# Design review: a minibinder against a Geobacteraceae fibronectin type-III domain-containing protein

Target sequence: MPKPKTAFPRNVFELLTLARRVKESVFNSPHYQQRSAEFEQDLQRLSEGVDRLQKARDESQTRDTLKIAFRDKTRDEVCVILGRIAKHVELAARSDLAVLQSSGFELIAQVKAKRPLSSQPLPAPALTVKHGRVSGTLVANAKPVPGAASYEFRITDSDPTISENFRPFGTFAHGTHITIPDRTPGRTYSVIARCIGTAGPGAWSSPFTLMSL

Starting minibinder, 67 residues: SEEEEEQEALEQLKQGFLDTIDEMPVDEAFEDFLEIAKDFKMSPKFIQAFIDFYKEVKAIDDELRGN

Backbone model:
Amino acid sequence: MPKPKTAFPRNVFELLTLARRVKESVFNSPHYQQRSAEFEQDLQRLSEGVDRLQKARDESQTRDTLKIAFRDKTRDEVCVILGRIAKHVELAARSDLAVLQSSGFELIAQVKAKRPLSSQPLPAPALTVKHGRVSGTLVANAKPVPGAASYEFRITDSDPTISENFRPFGTFAHGTHITIPDRTPGRTYSVIARCIGTAGPGAWSSPFTLMSL
Amino acid sequence: SEEEEEQEALEQLKQGFLDTIDEMPVDEAFEDFLEIAKDFKMSPKFIQAFIDFYKEVKAIDDELRGN
């Protein structure tokens, strides 16, 4: 039975785009013109939440930690409202696919095709590291390896020929534009990366060494 | 295949770009990601596909900001 997908995007830009599409689709679709008072109220809350989230996104681009936390809290509030609207849509549609498709939500039965995860050990990704736009920031890039589920990064400010010097930084679903903040200008860092697949972790890249500015 | 690898790289560039524009302006992120695509040695077809994606995202972002 098809239903609205409720695993909403985590990044704010995509969430705002989805929320706007849902609002416009529900208001314009002939299938949703008779709405309960609760449905109307949640659509109004969505409209207000979108405005708050856009403002919070704009204010967080100063990289203020408190403004980022507020943006993320506001994002979560919009997700809750969208979840309520998804339930209103599901009830109004009564399993009618055409009605569901007119809502602006992706449907659970619309699973996007993904390439199969690799069952073989993955090769080391090609790794580059560059300076970020802010002093003390490095930006790591691991070229995508087919079959990788995630990318693990480690960093050291010590001898990179000693593997025990590397400390975990993070593991990410993609390896592009991985921001490494709060490095000491003038200090030299080395970064390594590996892919994680269904056969477990792959080989580590050669270290990429760069002095923070 | 080589085309499948480049398509995967394009999809990861798109997702990384969308994640990054929460933290920096769209035009700055585009400059960074275009350089990444070139460093990855992506073919002109896939670089153009990323440029087209950027134009779509920028139009949506301008609308969200009321420009």

The site had two faces. On one, the target's helices presented Phe13 among Glu14, Arg20, Arg57 and Arg71. On the other, its strands and loops offered Pro144, Pro146, Tyr151, Thr176 and His177. Binder helix 1 spanned both, while helix 3 met the first and helix 2 the second.

Nothing was measured in the lab: structures and outcomes alike were computed. Each round mutated the best design so far, called the parent.

## Round 1: F33Y, R65Y

F33Y with R65Y was expected to improve binding. In helix 2, Phe33 had rested against target His177; Tyr33 kept that contact and added packing and a hydrogen bond to Thr176. In helix 3, Arg65 had paired with target Asp58 but sat near the like-charged Arg57. Tyr65 lay against both and Gln54, hydrogen-bonding to Arg57. Either tyrosine could have supplied the gain, and both were carried forward.

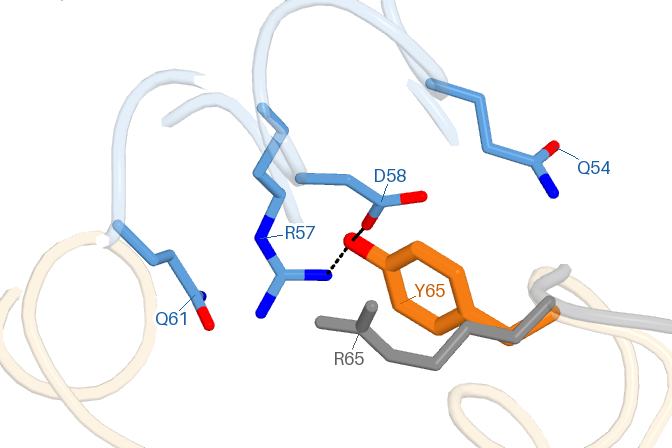
R65Y beside target Gln54, Arg57 and Asp58, with the old side chain gray, the new one orange and target residues blue. In every panel, a dashed line is a polar contact in that particular model; only those that persist from model to model count as bonds in the text.

## Round 2: A9S, Q12E, Q15R

A9S, Q12E and Q15R, all in helix 1, were likely a setback. Ser9 and Glu12 still touched target Pro144, but Gln12's hydrogen bond to target Tyr151 disappeared. Gln15 had leaned on target His174, whereas Arg15 found no lasting partner. The new charges seemed to have cost contacts without earning any, and the parent stayed.

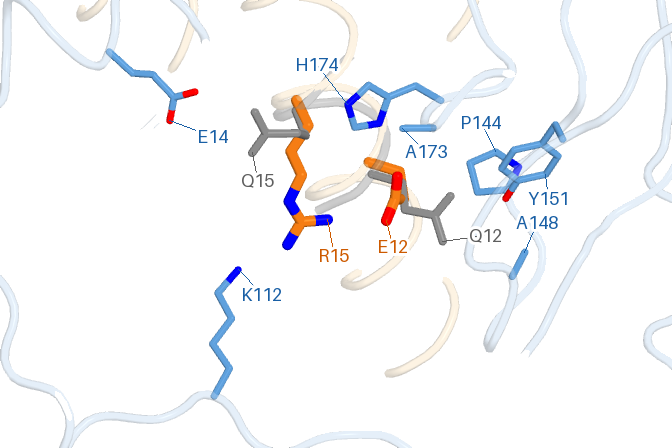
Q12E and Q15R with target Glu14, Pro144, Tyr151 and His174.

## Round 3: M24E, V57A, Y65R

With M24E, V57A and Y65R, the binder was predicted to grip more loosely than the parent. Loop residue 24 only grazed the target before and after, and Ala57 still reached target Phe13. Arg65 traded the tyrosine's contacts for a salt bridge to target Asp58, again close to Arg57. That trade or the smaller side chain at 57 may have hurt. The set was dropped.

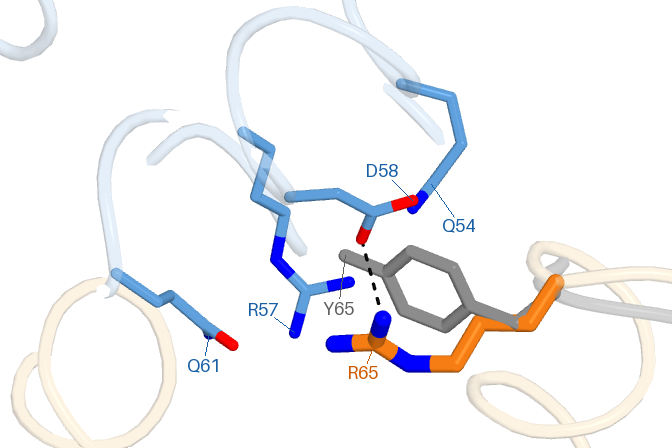
Y65R beside target Gln54, Arg57 and Asp58.

## Round 4: Q12L, Q15R, F46H, Y65K

With Q12L, Q15R, F46H and Y65K in place, modelled binding was far worse. Leu12 kept contact with target Pro144 but could not hydrogen-bond to Tyr151, and Lys65 scarcely reached the surface Tyr65 had covered. Arg15 gained a salt bridge to target Glu14, evidently too little to compensate. Binder position 46 had no steady target contact either way, so any effect there was presumably indirect. None was kept.

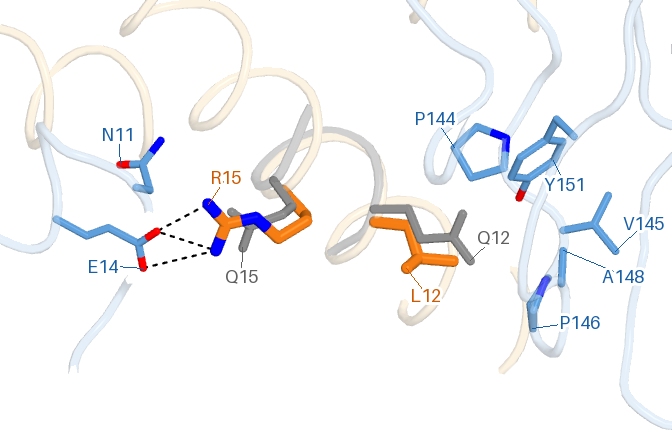
Q12L and Q15R with target Glu14, Pro144 and Tyr151.

## Round 5: E5L, L13F, M24E

E5L, L13F and M24E rendered the binder stickier in the prediction. In helix 1, Leu5 retained contact with target Pro146 and added Arg115. Leu13 had only brushed target Thr176; the binder's larger Phe13 settled against it and Pro144, plausibly filling spare room. Glu24 hydrogen-bonded to target His177, which it had not done in round 3. Credit could not be divided, and all three entered the new parent.

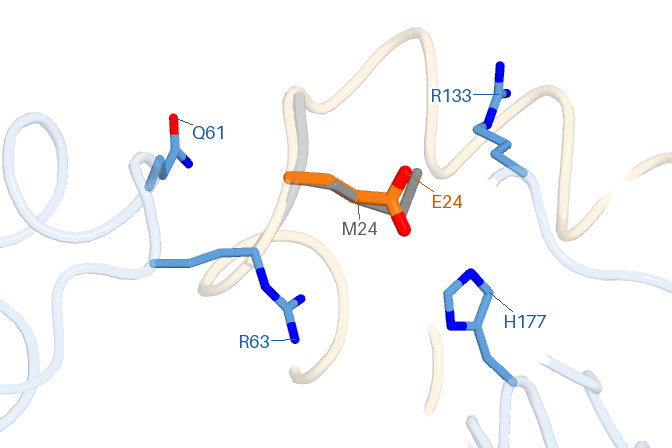
M24E among target Gln61, Arg63, Arg133 and His177.

## Round 6: E8R, E24D, P25M

The E8R, E24D, P25M variant was computed to be a weaker binder than the parent. Glu8 had formed a salt bridge with target Arg115 and a hydrogen bond to the Gly147 backbone. Arg8 lost both, lying against target Leu117 and Pro146, so the charge reversal was a plausible cause. Asp24 exchanged target His177 for Gln61 and Arg63, while position 25 remained marginal. The parent was retained.

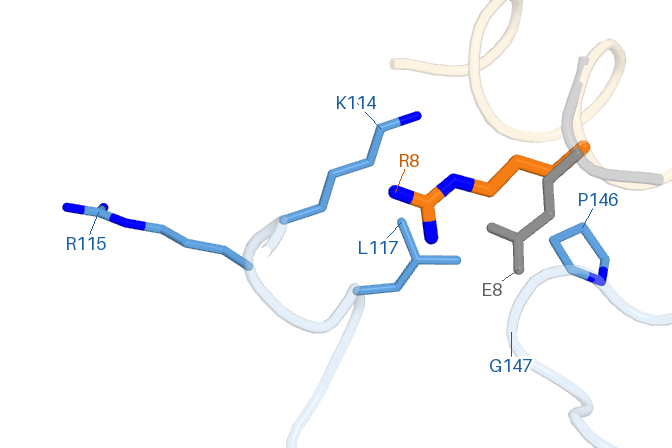
E8R near target Arg115, Leu117, Pro146 and Gly147.

## Round 7: Q12K, E24D

Q12K with E24D was expected to weaken binding greatly. Gln12 had rested on target Pro144 and hydrogen-bonded to Tyr151 and the Val145 backbone. Lys12 bonded instead to the backbones of target Ala148 and Ala173, and binder Phe13 came off Pro144. The shorter Asp24 behaved as in round 6, hinting that lysine accounted for the steeper fall. Both were discarded.

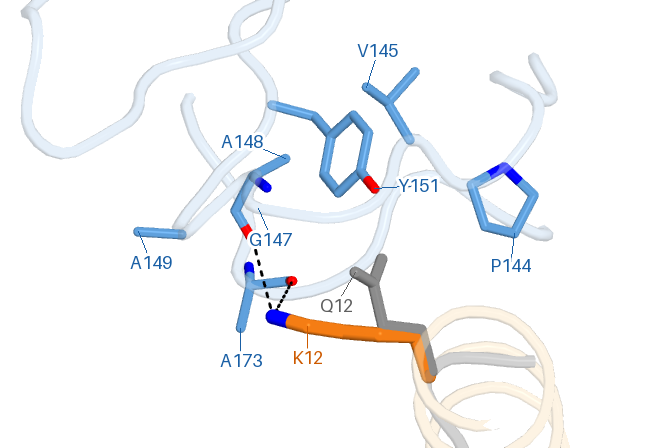
Q12K among target Pro144, Val145, Ala148, Tyr151 and Ala173.

## Round 8: E4V, E8L, Q15Y, D19L

E4V, E8L, Q15Y and D19L were likely a large setback. Position 4 hardly met the target, but Leu8 gave up the links to target Arg115 and Gly147, and Tyr15 left target Glu14 for Ala173. Leu19 touched target Asn11 and His174 without the aspartate's hydrogen bonds. Hydrophobic contact appeared a poor substitute for this polar network along helix 1, and the parent stood.

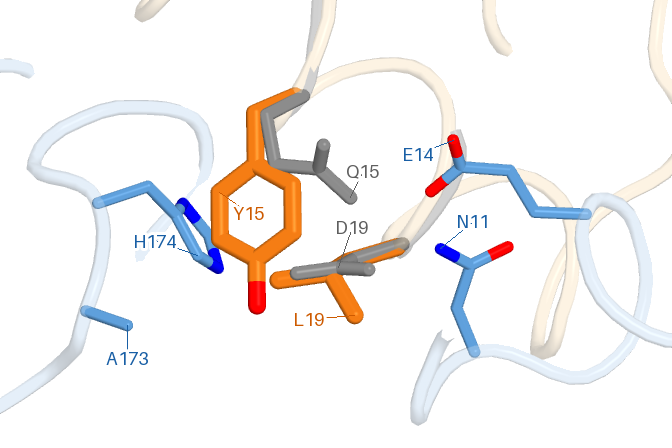
D19L and Q15Y with target Asn11, Glu14, Ala173 and His174.

## Round 9: L18F, E23A, I60L, L64V

Once L18F, E23A, I60L and L64V were made, the predicted grip was about as tight as the parent's. Phe18 covered target Phe13 and Glu14 as leucine had. Ala23 lost the salt bridge to target Arg71, Leu60 lost target Thr17, and Val64 withdrew from target Phe13 and Leu16, keeping Arg20. The contacts did not explain why these losses cost so little. The parent was unchanged.

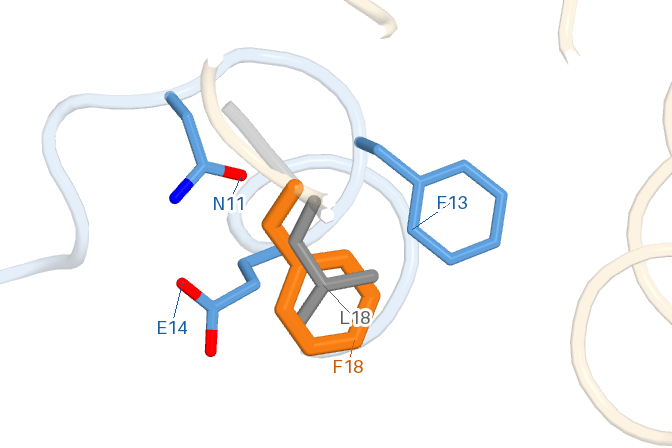
L18F beside target Asn11, Phe13 and Glu14.

## Round 10: Q12E, Y33F

With Q12E and Y33F in place, the design was modelled as binding worse. Glu12 held target Tyr151 this time but lost the bond to the Val145 backbone, perhaps because a carboxylate cannot donate a hydrogen bond as an amide can. Phe33 preserved the packing but lacked the hydroxyl for bonding to target Thr176. Either loss could have mattered, and neither mutation was kept.

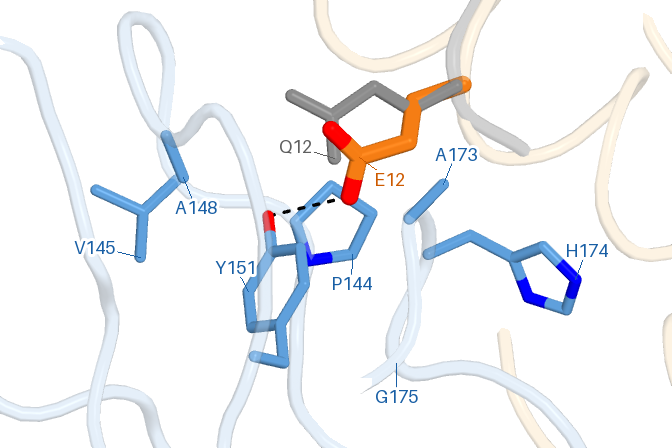
Q12E among target Pro144, Val145, Tyr151 and His174.

## Round 11: L18F, L64F

L18F and L64F left the binder, by prediction, about as sticky as before. Phe18 again reproduced the leucine's contacts, while Phe64 kept target Phe13, Leu16 and Arg20 and added Gln54. This patch seemed to accept larger hydrophobic side chains without rewarding them, so the leucines stayed.

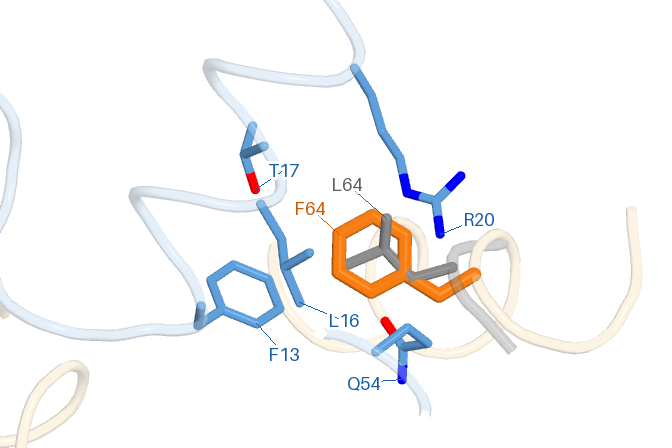
L64F with target Phe13, Leu16, Arg20 and Gln54.

## Round 12: A9M, I21L, V57A, Y65R

The A9M, I21L, V57A, Y65R variant was computed to be a stronger binder than the parent. Ala9 had barely reached the target's proline-bearing loop; the long, flexible Met9 lay along its Lys143, Pro144 and Pro146. Leu21 stayed on target Phe13 but lost backbone hydrogen bonds to Arg57 and Gln61. Ala57 nearly left target Phe13, and Arg65 swapped the tyrosine's packing for the salt bridge to target Asp58.

V57A and Y65R had been part of round 3's setback, making Met9 the likeliest source of the gain, though it was not tested alone. All four were carried forward.

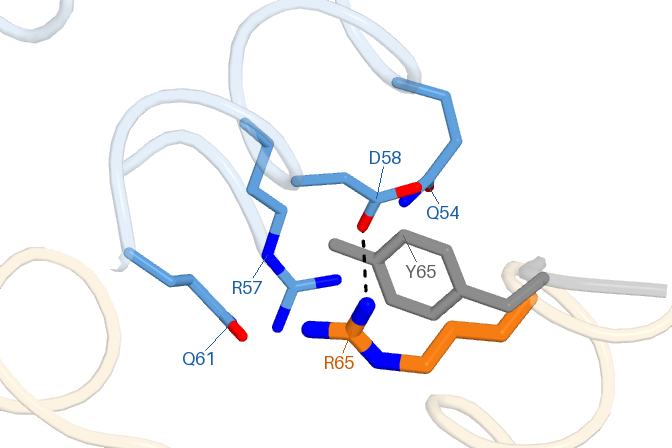
Y65R with target Gln54, Arg57, Asp58 and Gln61.

## Round 13: Q12E, L21I, Y33F, D61F

Q12E, L21I, Y33F and D61F were expected to weaken binding. Glu12 and Phe33 again forfeited hydrogen bonds to target Val145 and Thr176. In helix 3, Phe61 replaced a salt bridge to target Arg57 with packing, while Ile21 regained a backbone bond to that arginine. The result echoed round 10 and therefore said little about positions 21 and 61. The parent stayed.

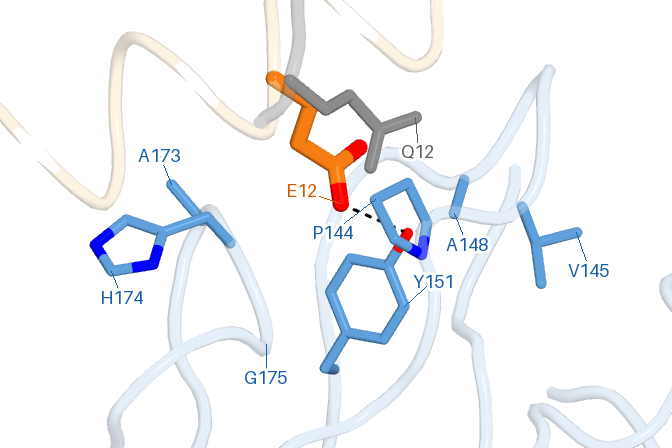
Q12E beside target Val145, Tyr151 and His174.

## Round 14: E24Q, Y33F, M42Q

E24Q, Y33F and M42Q were likely a setback. Neutral Gln24 kept the hydrogen bond to target His177 but lost the salt bridge that Glu24 made to target Arg133 in this parent. Phe33 could not hydrogen-bond to target Thr176, and loop residue Gln42 only skimmed target Lys143, where methionine had packed. Any of these could have contributed, and all were dropped.

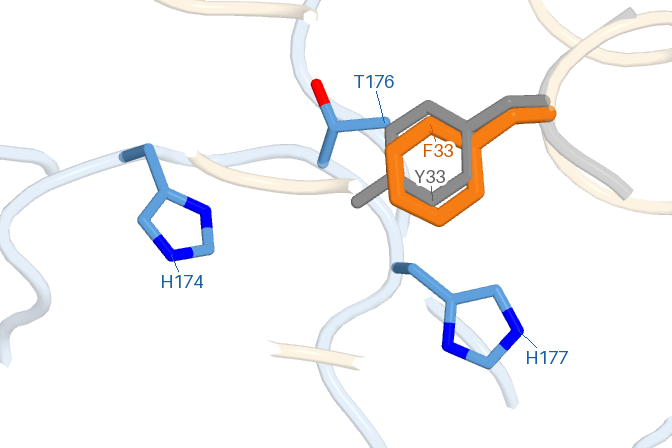
Y33F beside target His174, Thr176 and His177.

## Round 15: D22Q, M42E

With D22Q and M42E, the binder was predicted to grip more loosely than the parent. Asp22, late in helix 1, had engaged target Asn11, Arg71 and the Val12 backbone; Gln22 kept only the Val12 hydrogen bond. Glu42 turned packing against target Lys143 into a salt bridge. The short aspartate may have fitted better, though its effect was not isolated. Neither mutation was kept.

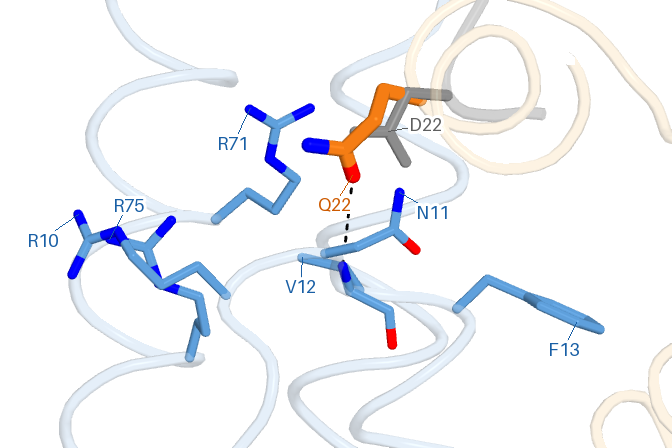
D22Q among target Asn11, Val12, Phe13 and Arg71.

## The best design and what the target favored

The best design came from round 12: SEEELEQEMLEQFKQGFLDTLDEEPVDEAFEDYLEIAKDFKMSPKFIQAFIDFYKEAKAIDDELRGN

It differed from the start by E5L, A9M, L13F, I21L, M24E, F33Y and V57A. Its predicted binding was far better, and its interface was modelled with confidence.

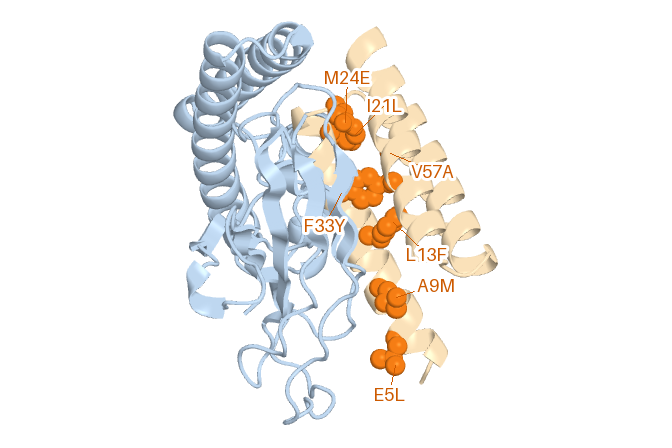
The final complex, with the target pale blue, the binder pale orange and side chains that differ from the start as orange spheres.

The predictions favored substantial hydrophobic side chains at binder positions 5, 9 and 13, against the target's Lys143 to Pro146 loop and Thr176. Around them they favored specific polar groups on the binder: Gln12 for target Val145 and Tyr151, Tyr33 for target Thr176, and acids at 8, 19, 22 and 24. Because mutations came in groups, each preference remained an inference.

Binder positions 18, 21, 60 and 64 covered target Phe13 with hydrophobic side chains and tolerated some variation, while position 65 appeared in improved designs as both tyrosine and arginine. In helix 2, Ile36 and Phe40 supplied packing, and Asp32, Glu35 and Asp39 paired with target Arg133 or Lys130, though none was varied.

The predictions argued most consistently against replacing binder Gln12, since every variant with glutamate, leucine or lysine there fared worse. They also disfavored sets that removed the Tyr33 hydroxyl, reversed the charge of Glu8, or traded the polar contacts of helix 1 for hydrophobic ones.